Scientist: A tyrosine on one of the target's helices has binder side chains clustered around it. The target is a tetratricopeptide repeat-containing protein from unclassified Candidatus Kentron, possibly just one domain, and the design is a 68-residue minibinder.

Target: MRYRRRDPNNPVLMRAIAQYLDGISDYDEALEEVHELLQVAPDWFMAHNQAGYIKHETRPEETKEHYEKVVSLRPDHYIGYYNLACVYALANEFDKAIEYLETIVDRDDLTESYRIHGWNMDKDSDFDELKKSDKHAKRFAEIAGILNAGRGA

Starting binder: MSDRYEEFSLEALAADFVEGVQEMAEEKRMSREEAKRIGYEIVDELVESYPELREVRDRFIREVDRRI

This is the structural model for those sequences.
């Protein structure tokens, strides 16, 4: 049962609810909530990022489109490029995954965005197969070292 | 364990919630004090929508205070 909201069009609240529903594996309700969020805030990059996250396993082409929209809406934020790298790494398209990670490390604004907001990519299992690739493993480790520089011990 | 598809955690939810408040505040050019107040109001509405989150409300409030 959906609880009544005082401000049903607050996109920050809607995103939190969609994330929570996804986190407790209520995927049908999470999808409904994120689609309503996209109707209210279609050009908010965090709405598209959340939609891509929720759709990752069941609708991978839609996930890619959402992350491409993230990059278009916020070319100065690392998250769209990072998540596209994850999409391509999971698809075993390692050249493309590395290209997106290169974009982050090659631009100071994206590197700074990653250092402020980002995950530790060494611990991201999305890259497990890329790390086993003889062709790509060294460059991945170099990028991770650059992006993680100055992050906590 | 660090994969975004790993087990759900309320710590991650609280951190992602605060990032959403920060982005809204930047977009609307709010003062820090206004952003905190609105963050608190959204936390109250979230807990009203999902009473099971009441036990972690203080964690959400602390993240708003710490990061905004």
């Amino acid at each position: 049962m959906r609880y009544r909201r005082r401000d049903p069009n607050n996109p920050v609240l809607m995103r939190a609810i969609a994330q929570y529903l996804d986190g407790i594996s209520d995927y049908d309700e999470a999808l409904e909530e994120v689609h309503e969020l996209l109707q209210v805030a279609p050009d908010w990059f965090m709405a598209h990022n959340q939609a891509g996250y929720i759709k990752h396993e069941t609708r991978p082409e839609e996930t890619k489109e959402h992350y491409e929209k993230v990059v278009s809406l916020r070319p100065d934020h690392y998250i769209g490029y990072y998540n596209l790298a994850c999409v391509y790494a999971l698809a075993n398209e390692f050249d493309k995954a590395i290209e997106y990670l290169e974009t982050i490390v090659d631009r100071d604004d994206l590197t700074e965005s990653y250092r402020i907001h980002g995950w530790n990519m060494d611990k991201d299992s999305d890259f497990d197969e890329l790390k086993k690739s003889d062709k790509h493993a060294k460059r991945f480790a170099e990028i991770a070292g650059i992006l993680n520089a100055g992050r906590g011990a | 364990m660090s994969d975004r598809y790993e087990e759900f955690s309320l710590e991650a939810l609280a951190a992602d919630f605060v990032e959403g408040v920060q982005e809204m505040a930047e977009e609307k050019r709010m003062s820090r004090e206004e952003a905190k107040r609105i963050g608190y109001e959204i936390v109250d509405e979230l807990v009203e929508s999902y009473p099971e989150l009441r036990e972690v409300r203080d964690r959400f409030i602390r993240e708003v205070d710490r990061r905004i």

Colleague: That tyrosine is the target's Y20. All the structures here, and whether each change helps or hurts binding, come from computation without experimental confirmation. Each variant is compared with the incumbent, the best design so far.

Scientist: Take L46R with Y50L. The binder's L46, in helix 2, rests on target L13, and its Y50, in the following loop, lies against target I17, Y20 and L21.

Colleague: The predicted loss is large, with no reliable binding pose. A charge in a hydrophobic patch and the removal of a broad ring could each be responsible.

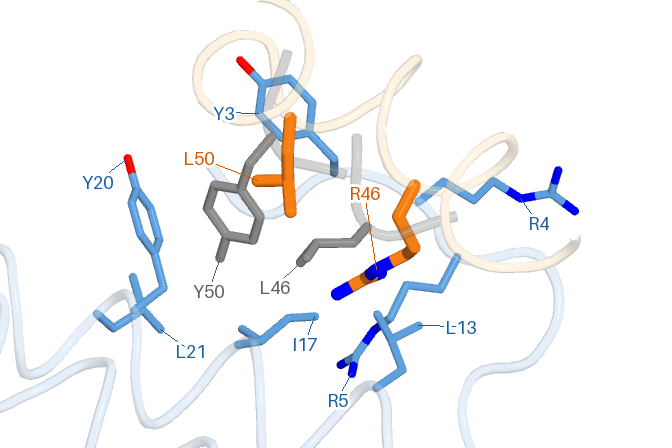
L46R and Y50L laid onto the earlier pose near target L13, I17, Y20 and L21, with old side chains gray, new ones orange and target residues blue. In every panel, a dashed line is a polar contact in that particular model; the description keeps to bonds found in a majority of the models.

Scientist: What about I38L? This helix 2 isoleucine has no consistent contact with the target.

Colleague: Predicted binding is improved, so this becomes the incumbent. The leucine only grazes target N10, while binder M24 gains contact with target P11. The benefit may come indirectly, through local packing.

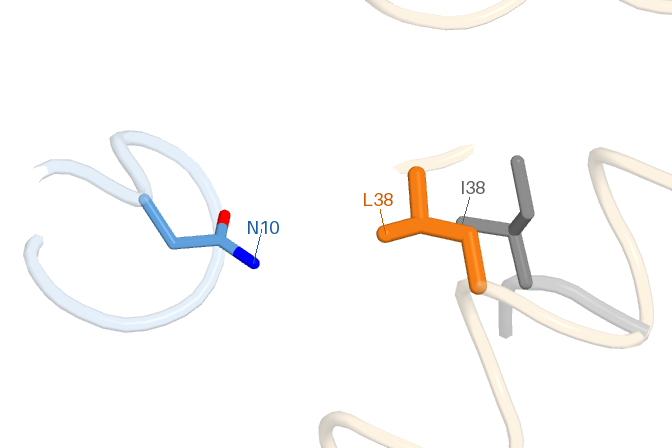
I38L beside target N10.

Scientist: And E23Q with L46A? In helix 1, E23 lies against target F45 and M46 and forms a salt bridge with R74. L46 covers target L13.

Colleague: Predicted affinity decreases sharply, and the binder finds no dependable placement. Glutamine gives up the charge and alanine most of the hydrophobic surface, so either may matter.

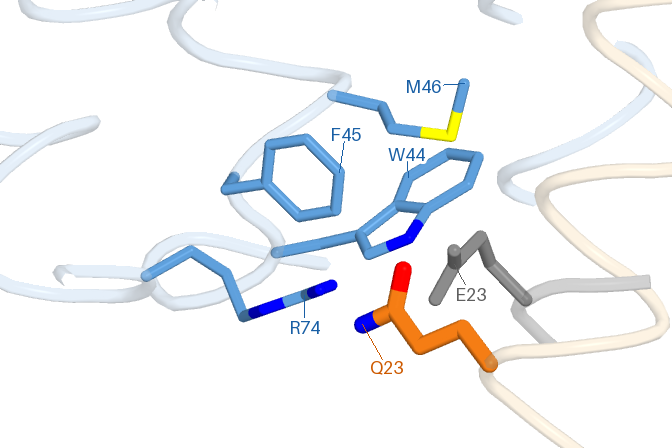
E23Q laid onto the earlier pose near target F45, M46 and R74.

Scientist: How about M24V with I42F? M24, in helix 1, meets target P11, V12 and W44. I42, in helix 2, meets target N10, V12 and L13.

Colleague: The predicted effect is strongly negative, with no trustworthy pose. Valine may fall short of the target, or phenylalanine may crowd the space around its V12.

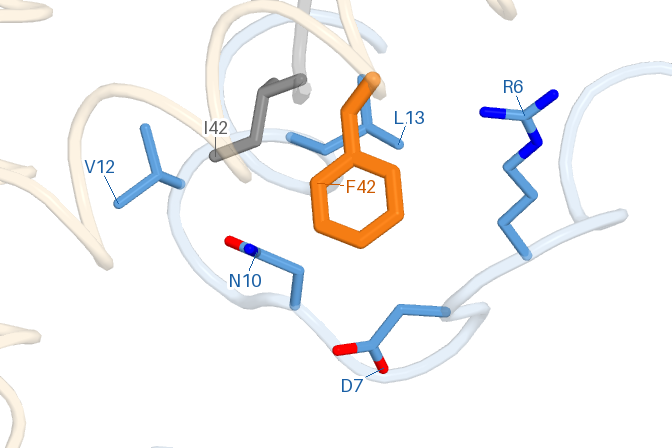
I42F near target N10, V12 and L13.

Scientist: Suppose we pair Y5H with M24L. Y5, in the binder's opening loop, has no stable contact in the incumbent, while M24 reaches target P11, V12 and W44.

Colleague: Predicted binding is unchanged, and the incumbent stays. The histidine brushes target E57, and the leucine keeps only V12. Elsewhere, binder R4 pairs with target D22 and binder E19 leaves target M46. Leucine seems an adequate substitute, at least in this combination.

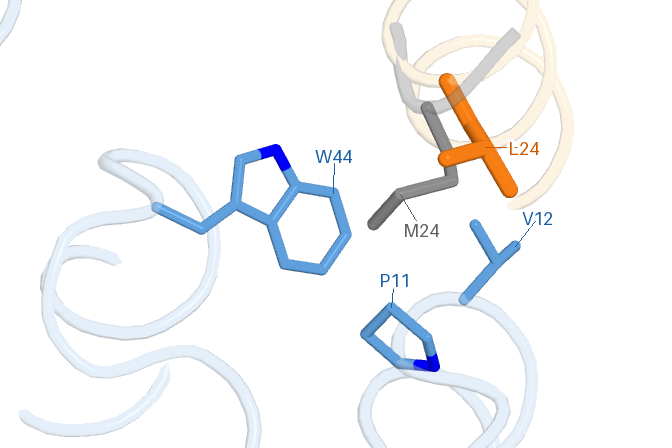
M24L near target P11, V12 and W44.

Scientist: What about M24V with L38E? That replaces the same methionine and the leucine grazing target N10.

Colleague: The pair is predicted to impair binding severely, leaving no credible pose. Valine at 24 is again implicated, perhaps because it is short and suits helices poorly, but a charge at 38 could also disturb the packing.

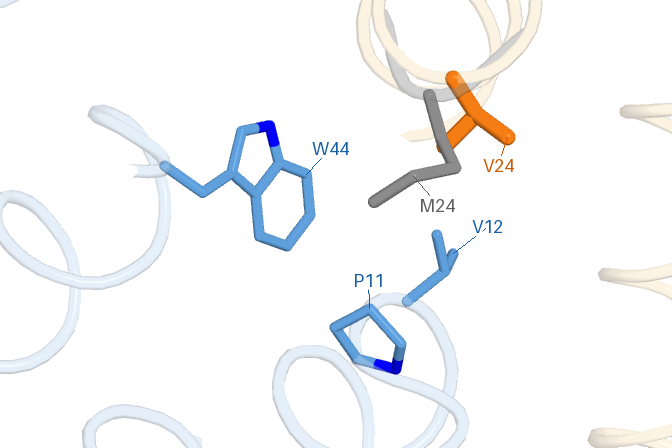
M24V laid onto the earlier pose near target P11, V12 and W44.

Scientist: And G20F? The binder's G20, in helix 1, lightly touches target V12, R15, W44 and M46.

Colleague: That gives a large predicted loss and no settled pose. Glycine probably lets the helix approach closely, with no room for a ring.

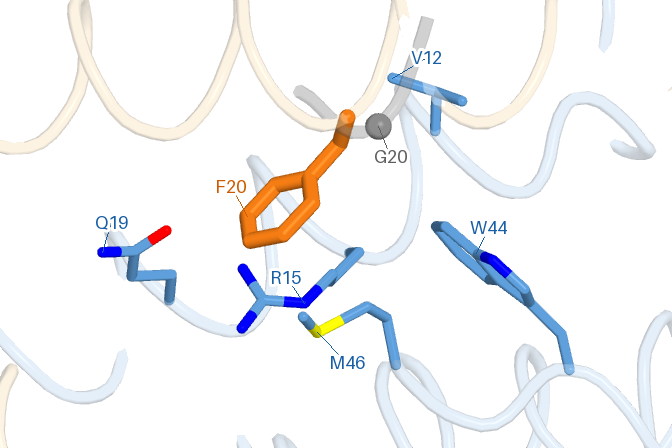
G20F among target V12, R15, Q19, W44 and M46.

Scientist: What does M1P do? The binder's first residue has no lasting target contact.

Colleague: Predicted affinity is unchanged, so it is not kept. The pose shifts, the proline settles on target Y53 and C86, and binder S2 and D3 hydrogen-bond to target D126 and S125, respectively. Contacts from a presumably flexible end may be worth little.

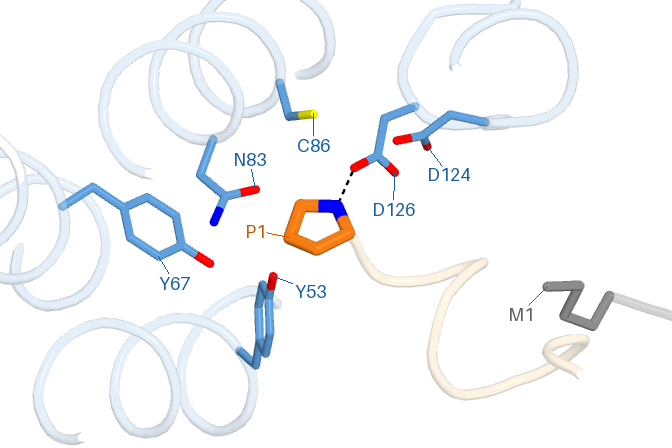
M1P near target Y53, C86 and D126, with the old binder laid onto the new pose.

Scientist: Consider E19R with E45K. E19, in helix 1, touches target M46 and hydrogen-bonds to H117. E45, in helix 2, rests on target R6 and L13 and bonds to the backbone of R6 and D7.

Colleague: The predicted effect is neutral, and the incumbent stands. The arginine bonds to the backbone of target H117, while the lysine forms a salt bridge with target D7 and still touches L13. Both charge reversals seem to find replacement partners.

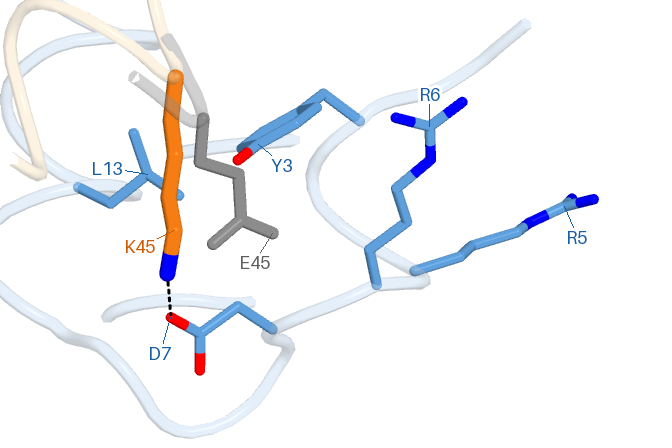
E45K near target R6, D7 and L13.

Scientist: How about S49G with Y50L? S49, at the end of helix 2, skims target Y3, and Y50 spans target I17, Y20 and L21.

Colleague: Predicted binding is greatly reduced. The pose moves, the glycine makes no steady contact, the leucine retains only target Y20, and binder E19 loses its bond to target H117. Leucine looks too small for this patch, though glycine may also loosen the helix.

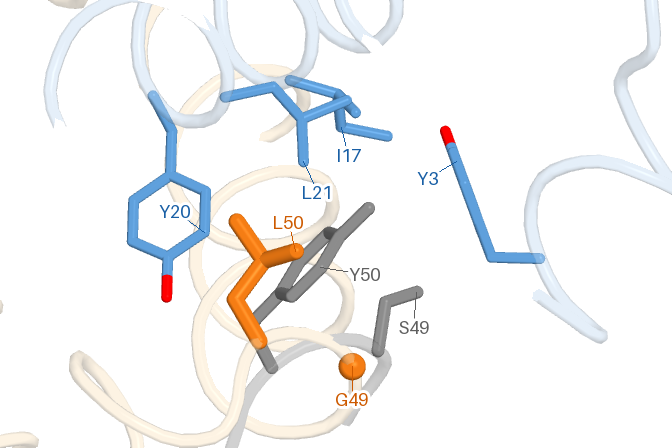
Y50L and S49G near target Y3, I17, Y20 and L21.

Scientist: And E23P, replacing the glutamate that lies on target F45 and M46 and pairs with R74?

Colleague: Predicted affinity decreases steeply, and no convincing pose emerges. Proline removes the salt bridge and, lacking a backbone NH, probably distorts helix 1.

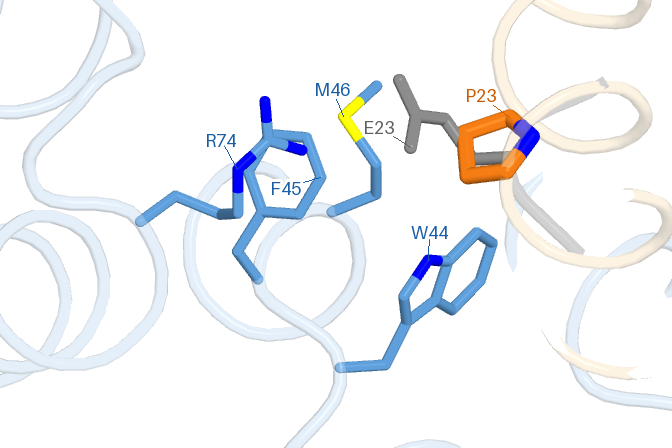
E23P near target F45, M46 and R74.

Scientist: What about S9H with I42K? S9 is a loop residue without a regular contact, and I42 sits against target N10, V12 and L13.

Colleague: The predicted effect is heavily negative, with the pose undetermined. Burying lysine against hydrophobic residues is the likelier cause, although the histidine cannot be excluded.

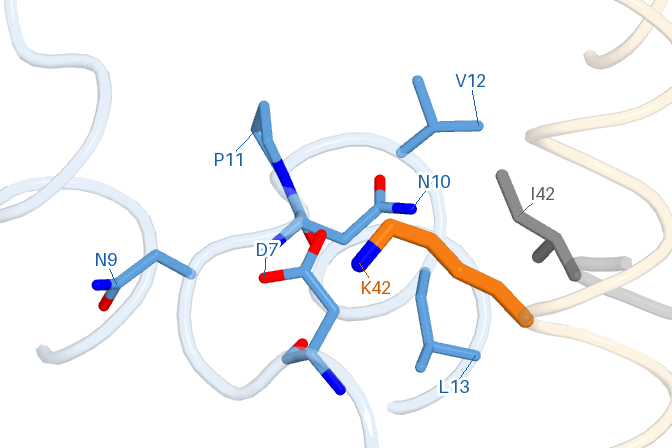
I42K laid onto the earlier pose near target N10, V12 and L13.

Scientist: What if that glutamate beside target F45, M46 and R74 changes by E23I?

Colleague: Predicted binding is reduced. Isoleucine keeps the packing against F45 and M46 but cannot pair with R74. That suggests the charge itself contributes, consistent with the glutamine and proline variants.

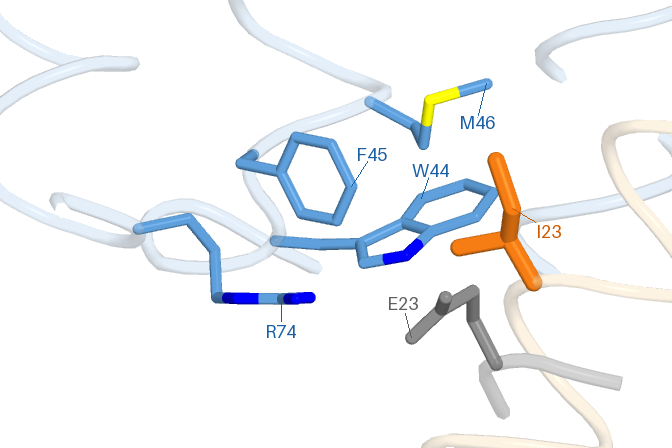
E23I near target F45, M46 and R74.

Scientist: Take R4E with Y50F. In the incumbent, R4 in the opening loop has no persistent contact, while Y50 covers target I17, Y20 and L21.

Colleague: This is a predicted gain, and both changes enter the incumbent. The glutamate also lacks a steady partner, and phenylalanine keeps the whole patch, unlike leucine. The pose shifts, and binder E19, M24 and E52 stop packing against target M46, P11 and Y20, respectively. The hydroxyl seems dispensable, but the contacts do not explain the gain or show which change supplies it.

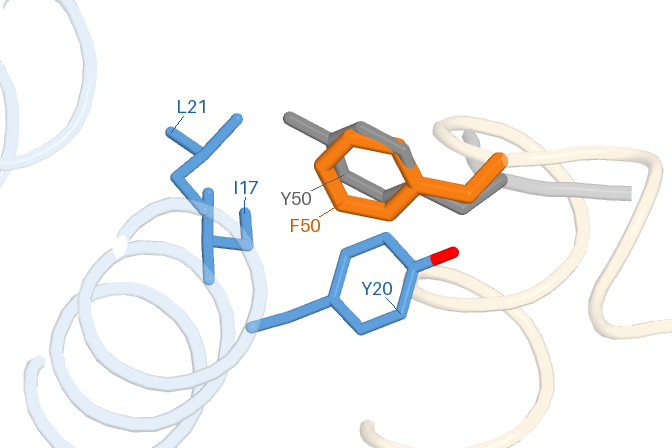
Y50F against target I17, Y20 and L21.

Scientist: And I42L? The isoleucine now touches target V12 and L13.

Colleague: Predicted binding is unchanged, so isoleucine stays. In a shifted pose, leucine meets target N10 and V12. Binder F17 gains target V12, and binder M24 trades target W44 for P11. Similar size and hydrophobicity probably let leucine fit where phenylalanine and lysine may not.

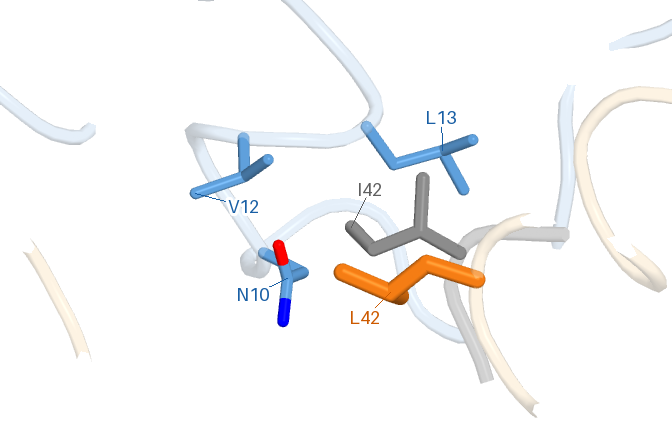
I42L near target N10, V12 and L13.

Scientist: What about L13Y with E19Y, both in helix 1? The binder's L13 lies on target A16, Q19 and Y20, and its E19 hydrogen-bonds to target H117.

Colleague: Predicted affinity increases greatly, making this the incumbent. Binder Y13 keeps the leucine's contacts and adds a hydrogen bond to the backbone of target A16. Binder Y19 packs against target M46 and H117 and bonds to H77. Binder D16 also gains a salt bridge with target R15, while binder F17 and V21 meet target A16 and V12, respectively. Each tyrosine plausibly helps by combining a broad ring with a bonding hydroxyl, but their shares cannot be separated.

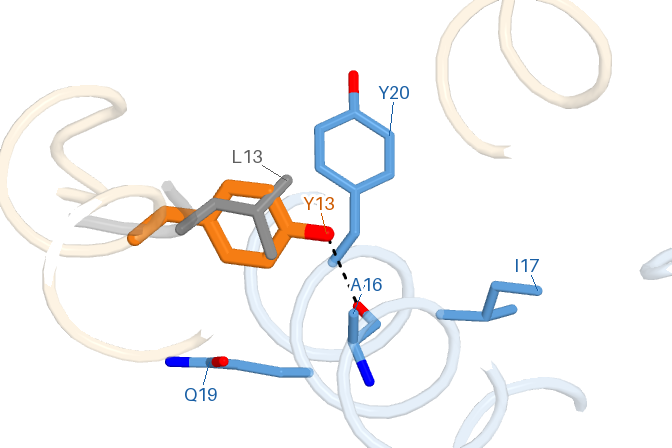
L13Y near target A16, I17, Q19 and Y20.

Scientist: How does S2F fare? This serine in the opening loop just brushes target Y53.

Colleague: The predicted effect is neutral, and it is not adopted. The ring lies against target W119, but anchoring a mobile end may cost as much as the contact provides.

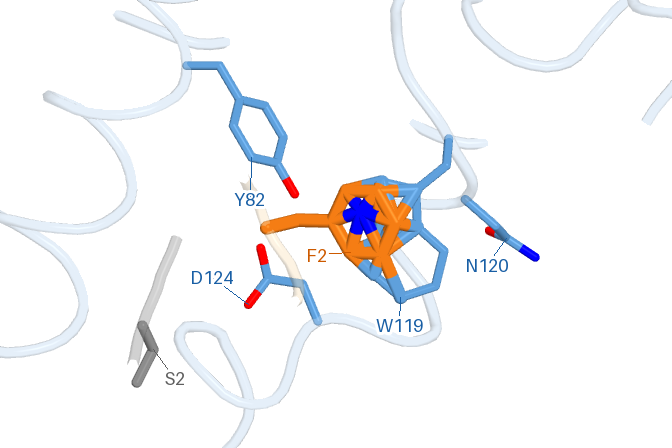
S2F near target W119, with the old binder laid onto the new pose.

Scientist: And D3N with D58E? Neither D3, in that loop, nor D58, in helix 3, holds a target contact.

Colleague: Predicted affinity is unchanged, so both aspartates remain. The asparagine makes a backbone hydrogen bond with target W119, and the glutamate finds no partner. These conservative changes are probably too peripheral to matter.

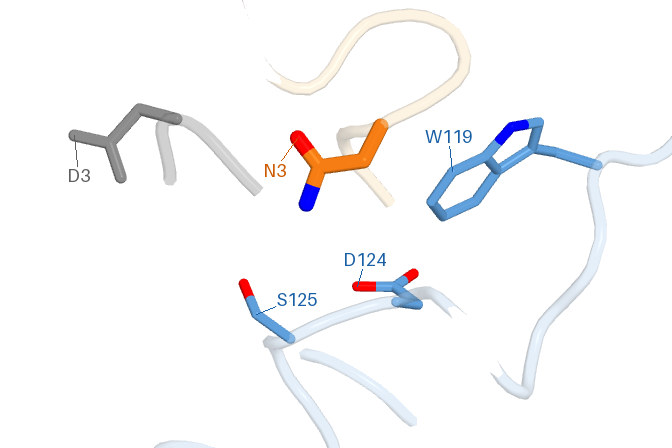
D3N near target W119, D124 and S125, with the old binder laid onto the new pose.

Scientist: What about S49L? The serine ending helix 2 lightly touches target Y3 and R4.

Colleague: Predicted binding is unchanged, and the incumbent holds. Leucine packs against target Y3, R4 and I17, but binder E48 loses its salt bridge with target R6. The two effects may cancel.

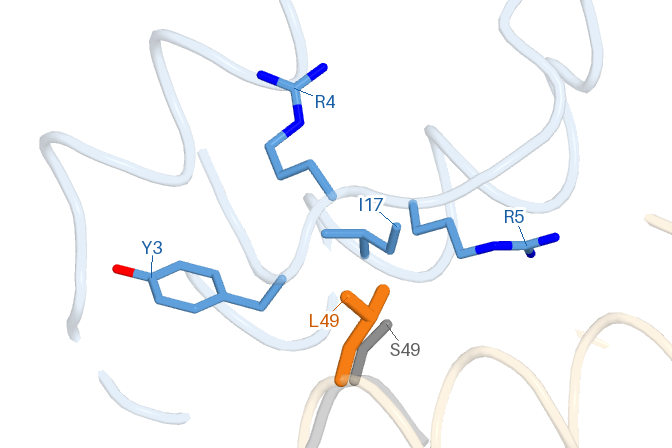
S49L near target Y3, R4, R5 and I17.

Scientist: Which design is best overall?

Colleague: The one carrying R4E, L13Y, E19Y, I38L and Y50F. Its predicted binding is greatly improved over the start, and its modelled interface is confident.

Final binder: MSDEYEEFSLEAYAADFVYGVQEMAEEKRMSREEAKRLGYEIVDELVESFPELREVRDRFIREVDRRI

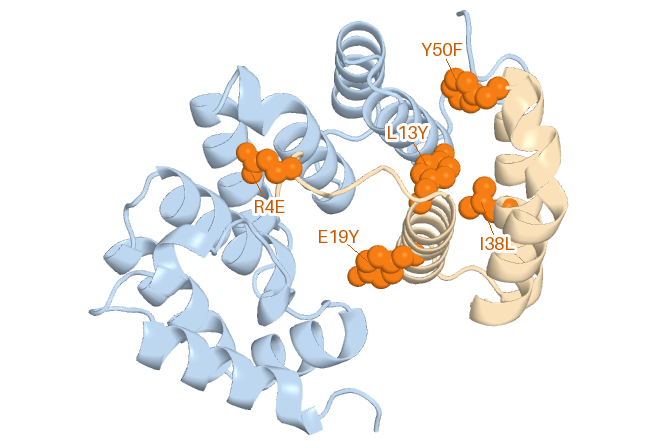
The whole final complex, with the target pale blue, the binder pale orange and side chains that differ from the start as orange spheres.

Scientist: So what does this target want from a binder?

Colleague: The predictions favor hydrophobic cover along the target helix running from P11 to G23. They favor an aromatic ring at binder position 50, over target I17, Y20 and L21, and tyrosines at binder 13 and 19, supported as a pair, reaching target A16 and H77. Around target V12 and L13, they favor methionine or leucine at binder 24, isoleucine or leucine at 42, and leucine at 38 and 46.

Helix 1 does best with glutamate at 23, facing target R74, and glycine at 20. Avoid bulk at 20 and proline or loss of charge at 23. Charges at 38, 42 or 46, a ring at 42, and smaller side chains at 24, 46 or 50 also look unfavorable, though that evidence comes from paired changes. Extra contacts from the binder's first few residues bring no predicted gain.